# Side-chain variants of a nanobody against CheY

The target was the chemotaxis protein CheY from Burkholderiaceae.

Target sequence: MRKKLLLADDDANATAAVAVFFESHNFEVRTATDGITALRWFSTWQPDAAMLDIDMPRANGYEVARHVRRTESLGKRTLLVAITGEMPPHEVAAKCYQAGFDLHVAKPADVKALAEFVIQGITR

Starting nanobody, numbered sequentially along the chain: EVQLLESGGGEVQPGGSLRLSCAASGFTFSDYEMSWYRQAPGKQREWVSVISKDGDPSYAESVKGRFTISRDNAKNTLYLQMSSLRAEDTAVYYCARLLDIGGLYRYDSWGQGTLVTVKP

Here is the predicted structure of the unmutated complex.
Amino acid sequence: MRKKLLLADDDANATAAVAVFFESHNFEVRTATDGITALRWFSTWQPDAAMLDIDMPRANGYEVARHVRRTESLGKRTLLVAITGEMPPHEVAAKCYQAGFDLHVAKPADVKALAEFVIQGITR
Amino acid sequence: EVQLLESGGGEVQPGGSLRLSCAASGFTFSDYEMSWYRQAPGKQREWVSVISKDGDPSYAESVKGRFTISRDNAKNTLYLQMSSLRAEDTAVYYCARLLDIGGLYRYDSWGQGTLVTVKP
């Protein structure tokens, strides 16, 4: 059964290479270009993991993560990865932790390292 | 094995001061950014302060001007000097290590915590 990954970033080019990479590793991938569309996928598709850009329109990545953590069932924890160009990284890490992310990744992302983290986080 | 051990907690009156320490072992302390978090009863763990490898601090708005984070890399120790303490500062305080692997960041190690109680 393929694992489900949501990629949410308002830059479609940023998600294309990541999507191809994860699809080649037996993931089902869906994309969203804003935070409201991302929230709809969380409710209707229920991904196993999500990579969320912080600077999305309509609802930013922090808002999406807080909503997911507030609304997900007890005993199910979606793996949430923040992807951001915000600086400095140590202040961003605190914001991400507070919002409910498991990890944050500075842009540009190392896709291979990110894939290893995601795969380990959802196949254990 | 990475170990973080907080100390220095206790009871204080409002307006009082405490200094917390976090003794680190099992890793090259100077290579890592370090944070203080706190958790009050019935609340989520919240960020308090972070210090970079180079000693540059940042603070949550609620503690700016009252708390000072510092580090002594020779002693592998993280500090939090707390002054002008208020009842809302009552919490278990934790130190945490920020892991950075090629631009991937997460808190991967936490201490057991030290209790700070500010009497009403």

All structures and binding outcomes here were computed, and none was measured experimentally.

## 1. Arg106Ile

The Arg106Ile variant's predicted binding fell below that of the parent sequence, which was kept. Arg106, in the binder's CDR3 loop, had rested against target Leu103 and Phe117. With isoleucine, no reliable complex emerged. Although these neighbours are hydrophobic, a short, branched side chain may have lacked the reach to cover them.

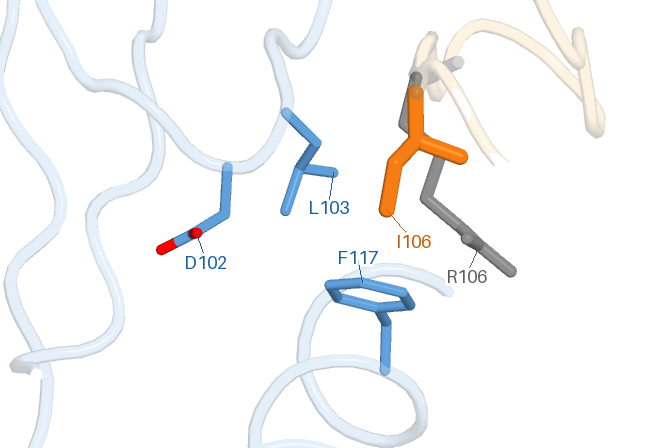
Arg106Ile near target Asp102, Leu103 and Phe117, with the old side chain gray, the new one orange and target residues blue. Only one of the repeated predictions is pictured each time, with dashes for its possible hydrogen bonds; the text counts only contacts that most of the models share.

## 2. Tyr105Met

The binder with Tyr105Met was predicted to underperform the parent sequence and was set aside. In CDR3, Tyr105 had lain against target Pro89 and His104, sharing a backbone hydrogen bond with the latter. The methionine design could not be placed with confidence, perhaps because a flexible, nonpolar chain offered little in exchange for the ring.

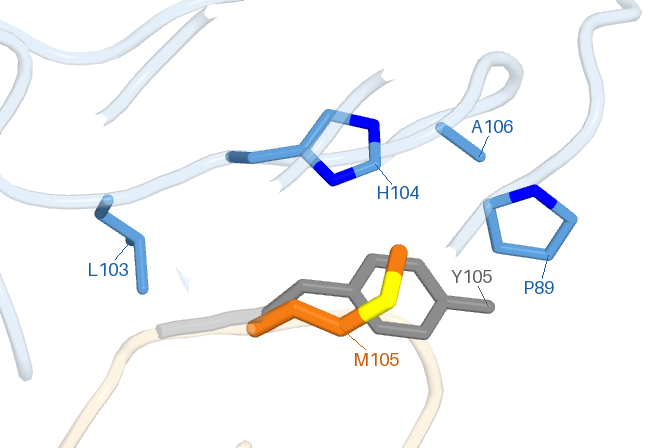
Tyr105Met beside target Pro89, Leu103, His104 and Ala106.

## 3. Gly102Arg

Gly102Arg gave a binder expected to bind more strongly than the parent sequence, and the swap was carried forward. This CDR3 position only grazed target Asp110, both before and after, so the contacts did not explain the gain. Longer-range attraction between arginine and the acidic side chain may have contributed.

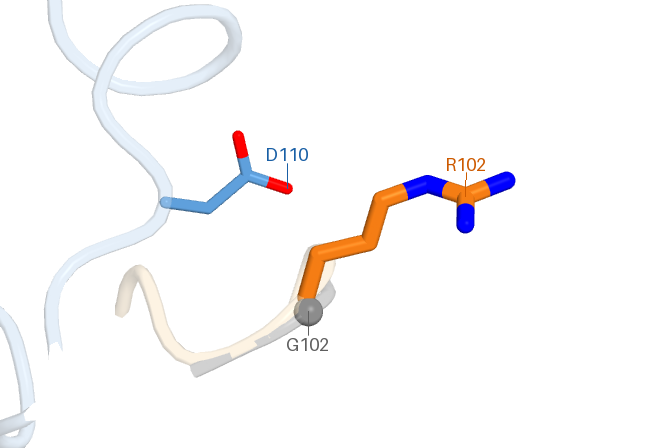
Gly102Arg with target Asp110.

## 4. Tyr105Leu

For Tyr105Leu, the computed binding outlook was negative relative to the parent sequence, so tyrosine stayed. Leucine preserved the packing and backbone hydrogen bond with target His104 but touched target Ala93 instead of Pro89. Binder Gly103 also lost its backbone bond to target Ala106, suggesting that CDR3 sat less well along the target's strand.

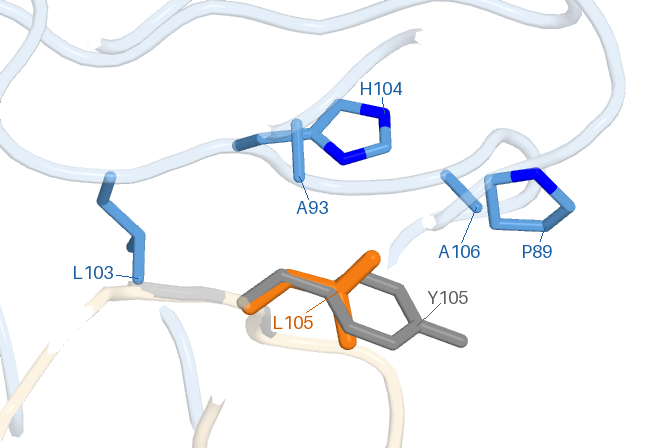
Tyr105Leu among target Pro89, Ala93, Leu103, His104 and Ala106.

## 5. Glu33Ala and Tyr105Asn

The design combining Glu33Ala and Tyr105Asn surpassed the parent sequence in predicted binding, and both swaps were retained. In CDR1, Glu33 had leaned on target His90, which alanine scarcely reached. Asn105 gave up target Pro89 but kept the packing and backbone bond with target His104, and its polar side chain added a hydrogen bond to that histidine.

Elsewhere, binder Val50, Ser52 and Arg102 settled against target Glu91, His90 and Asp110, respectively. Neither swap was tested alone, so the credit could not be divided.

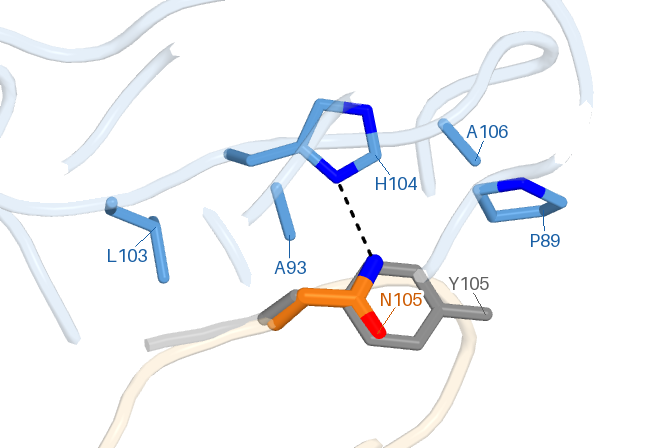
Tyr105Asn among target Pro89, Ala93, Leu103, His104 and Ala106.

## 6. Leu98Ile

The binder with Leu98Ile fell far behind the parent sequence in modelled binding and was dropped. Leu98 in CDR3 had touched both His90 and Ala93 on a target helix, whereas isoleucine reached only His90. Binder Arg102 meanwhile traded its packing against target Asp110 for a salt bridge to Glu116. Branching closer to the backbone probably fitted this helical surface poorly.

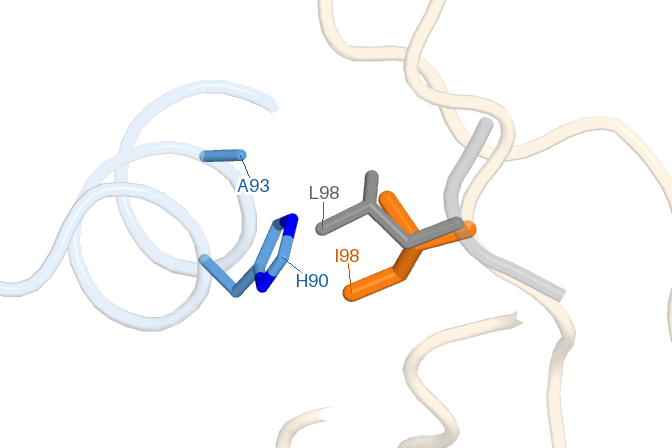
Leu98Ile beside target His90 and Ala93.

## 7. Ala33Tyr

With Ala33Tyr, the binder was predicted to bind far more weakly than the parent sequence, and alanine remained. The ring pressed against target His90, which alanine had only brushed, but binder Val50 and Ser52 lost their contacts with target Glu91 and His90. Binder Arg102 again exchanged packing against target Asp110 for a salt bridge to Glu116. The added bulk may have held CDR2 away from the helix.

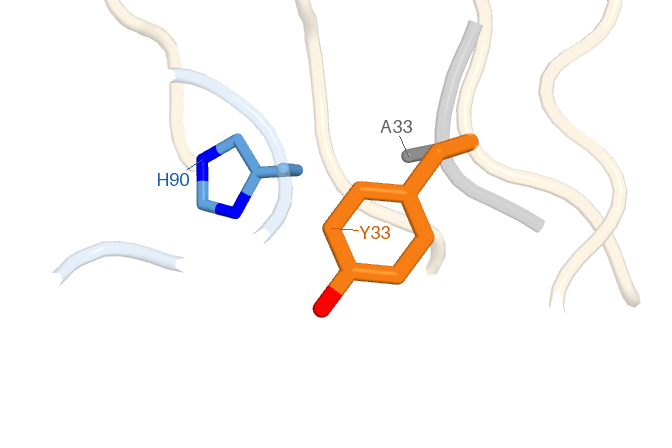
Ala33Tyr with target His90.

## 8. Gly103Asn

The predicted outlook for Gly103Asn was strongly negative, and the parent sequence stood. Gly103 in CDR3 had formed a backbone-to-backbone hydrogen bond with target Ala106, while the variant had no dependable binding geometry. Close pairing with the target's strand may have required glycine's small size or conformational freedom.

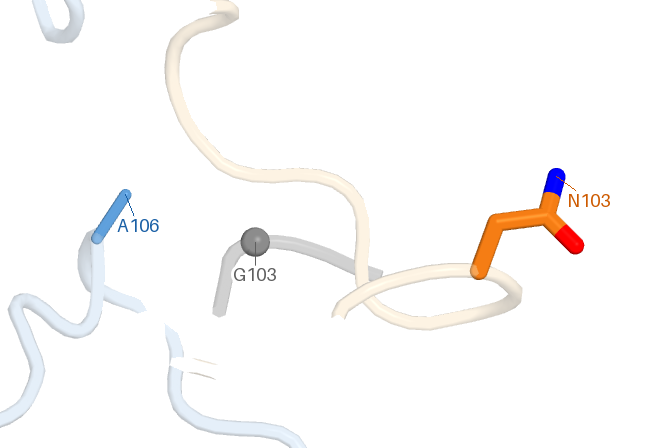
Gly103Asn near target Ala106, with the variant superimposed on the earlier design's pose.

## 9. Arg102Met

The Arg102Met variant's computed binding was far poorer than that of the parent sequence, so arginine was kept. Binder Arg102 had contacted target Asp110 and Ala113 and formed a salt bridge with the aspartate. Methionine left the binder's placement uncertain. Since it is long but neutral, length alone appeared insufficient here.

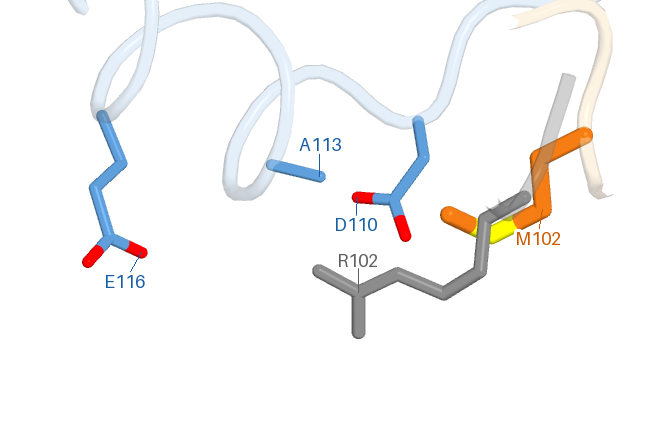
Arg102Met near target Asp110, Ala113 and Glu116.

## 10. Ser58Arg

The binder with Ser58Arg was predicted to outbind the parent sequence and replaced it. In CDR2, Ser58 had touched and hydrogen-bonded to target Glu91. Arginine formed a salt bridge with that glutamate and lay across target Pro88, His90 and Glu91, so both charge and reach plausibly helped.

Nearby, binder Trp47 gained contact with target Glu91, and binder Asp56 gained packing and a backbone hydrogen bond with target His90. Binder Val50 and Arg102 ceased to pack against target Glu91 and Asp110, respectively.

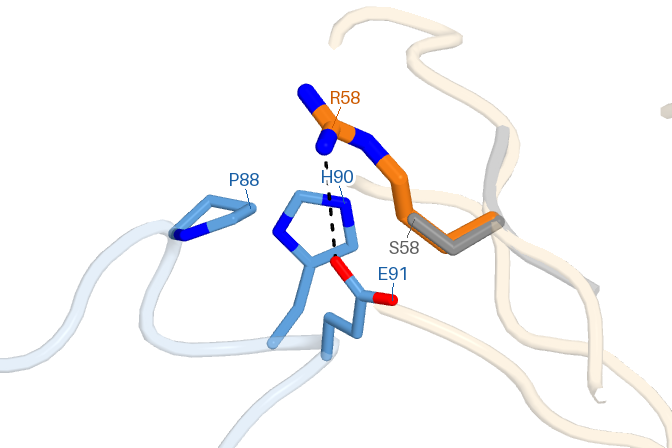
Ser58Arg beside target Pro88, His90 and Glu91.

## 11. Arg102Gly

The reversion Arg102Gly was expected to bind much more weakly than the parent sequence and was not adopted. By this stage, binder Arg102 formed salt bridges with target Asp110 and Glu116 and rested on Ala113. Glycine had no side chain to supply these interactions, which may explain why no convincing complex was obtained.

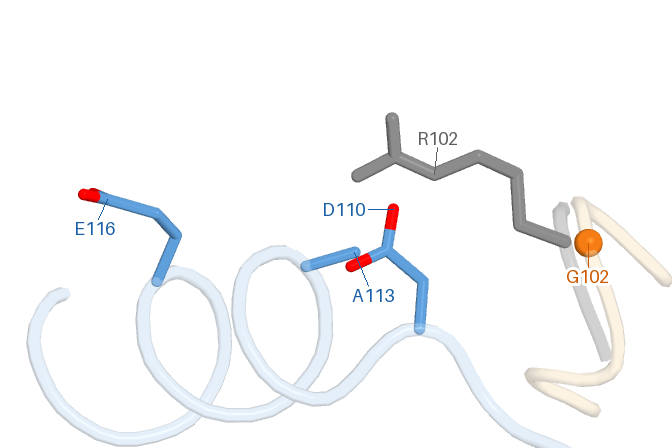
Arg102Gly near target Asp110, Ala113 and Glu116.

## 12. Ser52Lys and Arg58Asn

For Ser52Lys together with Arg58Asn, the modelled outlook was far worse than for the parent sequence, and neither swap was kept. Binder Ser52 had touched target His90, while Arg58 had covered target Pro88, His90 and Glu91. The variant could not be positioned reliably. Losing the Glu91 salt bridge, crowding His90 with lysine, or both could have been responsible.

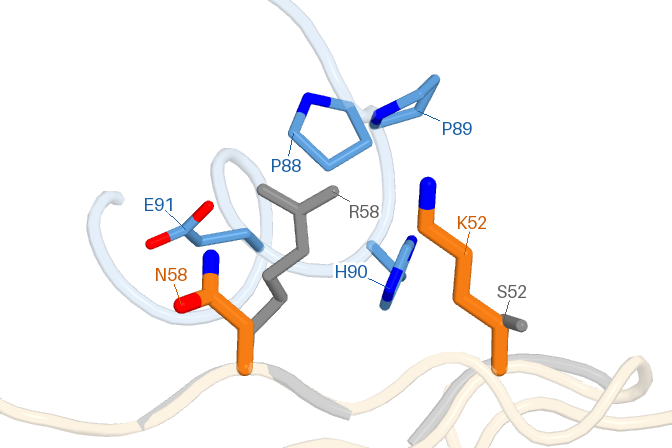
Arg58Asn and Ser52Lys near target Pro88, Pro89, His90 and Glu91, with the variant superimposed on the earlier design's pose.

## 13. Arg58Tyr

The Arg58Tyr variant's predicted binding trailed far behind that of the parent sequence, which was retained. Tyrosine still touched target Glu91 but lost the salt bridge and the contacts with target Pro88 and His90. Binder Asp56 also let go of His90, although binder Ala33 now met it. A large neutral ring apparently could not stand in for a flexible cation.

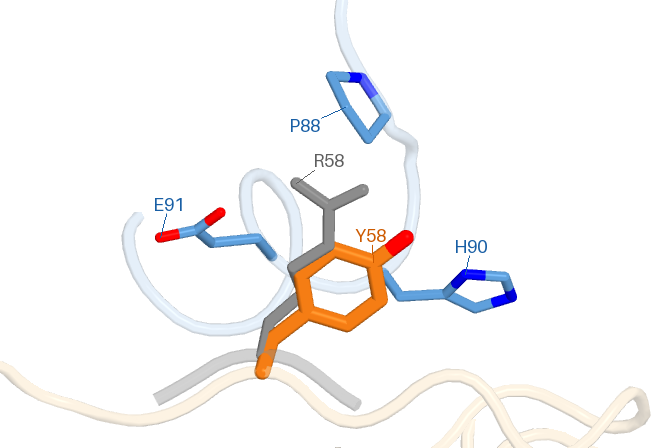
Arg58Tyr beside target Pro88, His90 and Glu91.

## 14. Arg58Asp

The binder with Arg58Asp was computed to underperform the parent sequence by a wide margin and was discarded. In place of the salt bridge, aspartate put a negative charge close to target Glu91. Binder Trp47 lost contact with that glutamate, and binder Asp56 lost its hold on target His90. Repulsion and shorter reach probably loosened the whole patch.

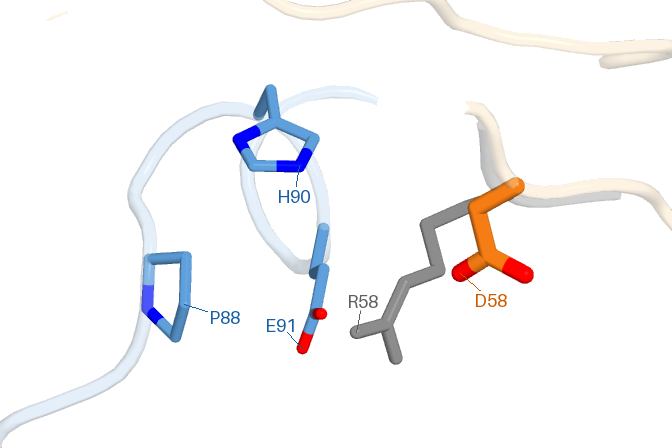
Arg58Asp beside target Pro88, His90 and Glu91.

## 15. Asp56Tyr and Arg106Tyr

The design carrying Asp56Tyr and Arg106Tyr was predicted to bind far more weakly than the parent sequence, and both swaps were dropped. Binder Asp56 had engaged target His90 through packing and a backbone hydrogen bond, and binder Arg106 had lain against target Leu103 and Phe117. Either ring may have fitted poorly, but without a trustworthy structure or single swaps the cause stayed unresolved.

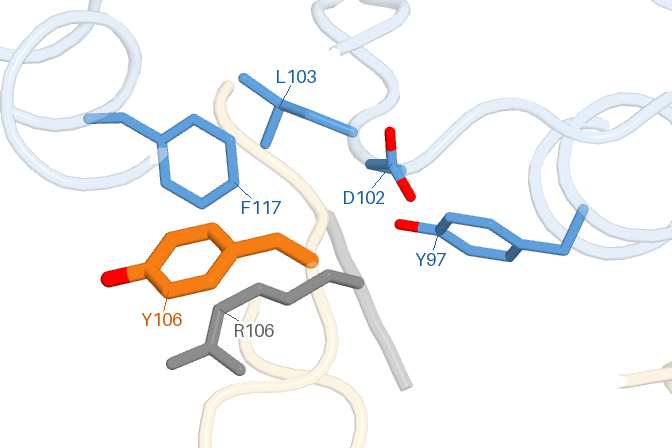
Arg106Tyr near target Tyr97, Asp102, Leu103 and Phe117.

## 16. Arg102Lys

The computed outlook for Arg102Lys was strongly negative, leaving the parent sequence in place. Although still positive, lysine only skimmed target Asp110, losing arginine's salt bridges to Asp110 and Glu116 and its contact with Ala113. Binder Asp56 also stopped packing against target His90. Spanning both acids probably depended on arginine's longer reach and broad guanidinium group.

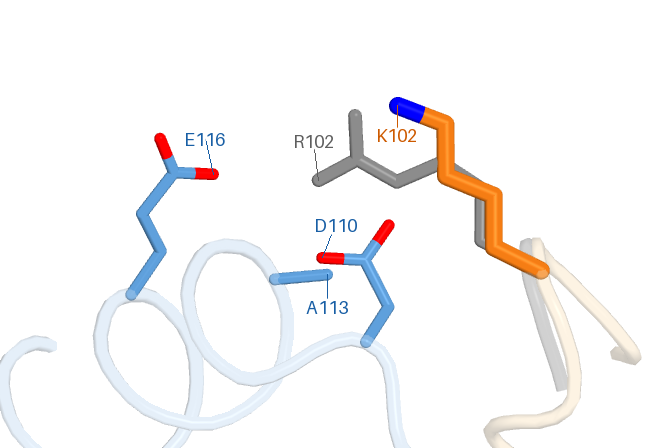
Arg102Lys near target Asp110, Ala113 and Glu116.

## What the predictions favored

Design 10 was the best overall. It carried Glu33Ala, Ser58Arg, Gly102Arg and Tyr105Asn, had a confidently modelled interface, and far exceeded the start in predicted binding.

Final sequence: EVQLLESGGGEVQPGGSLRLSCAASGFTFSDYAMSWYRQAPGKQREWVSVISKDGDPRYAESVKGRFTISRDNAKNTLYLQMSSLRAEDTAVYYCARLLDIRGLNRYDSWGQGTLVTVKP

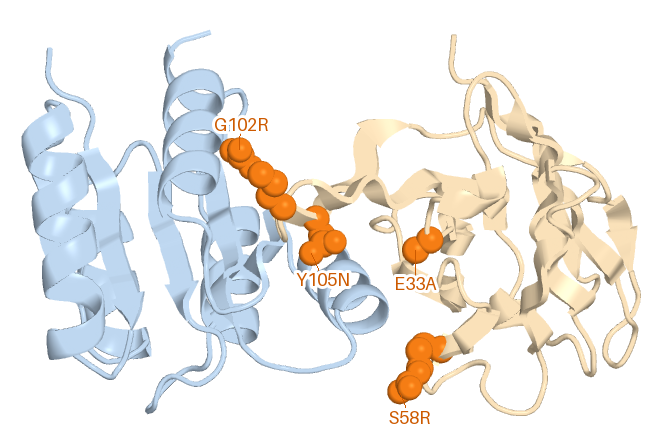
The whole final complex, with the target pale blue, the binder pale orange and side chains that differ from the start as orange spheres.

The predictions favored an arginine at each of two acidic sites: binder position 58 facing target Glu91, and position 102 facing target Asp110 and Glu116. Along the target's strand, they favored backbone pairing of binder Gly103 with target Ala106 and of binder Asn105 with target His104, although asparagine was assessed only together with Ala33. Binder Leu104 supplied hydrophobic cover for target Leu103, Val105 and Ala113, and the long side chain of binder Arg106 lay against target Leu103 and Phe117.

On the target helix from His90 to Gln98, binder Val50, Ser52, Asp56 and Leu98 gathered around the histidine. The binder's aromatic Tyr37, Tyr107 and Trp110 met target Tyr97, and its Trp47 lay along the helix, though these aromatics were never varied.

The predictions argued against a bulky ring at binder position 33, tyrosine or an acid at 58, isoleucine at 98 or 106, asparagine at 103, and methionine or leucine at 105. At 102, neither glycine, methionine nor lysine could replace arginine, suggesting that this target rewarded side-chain shape as well as charge.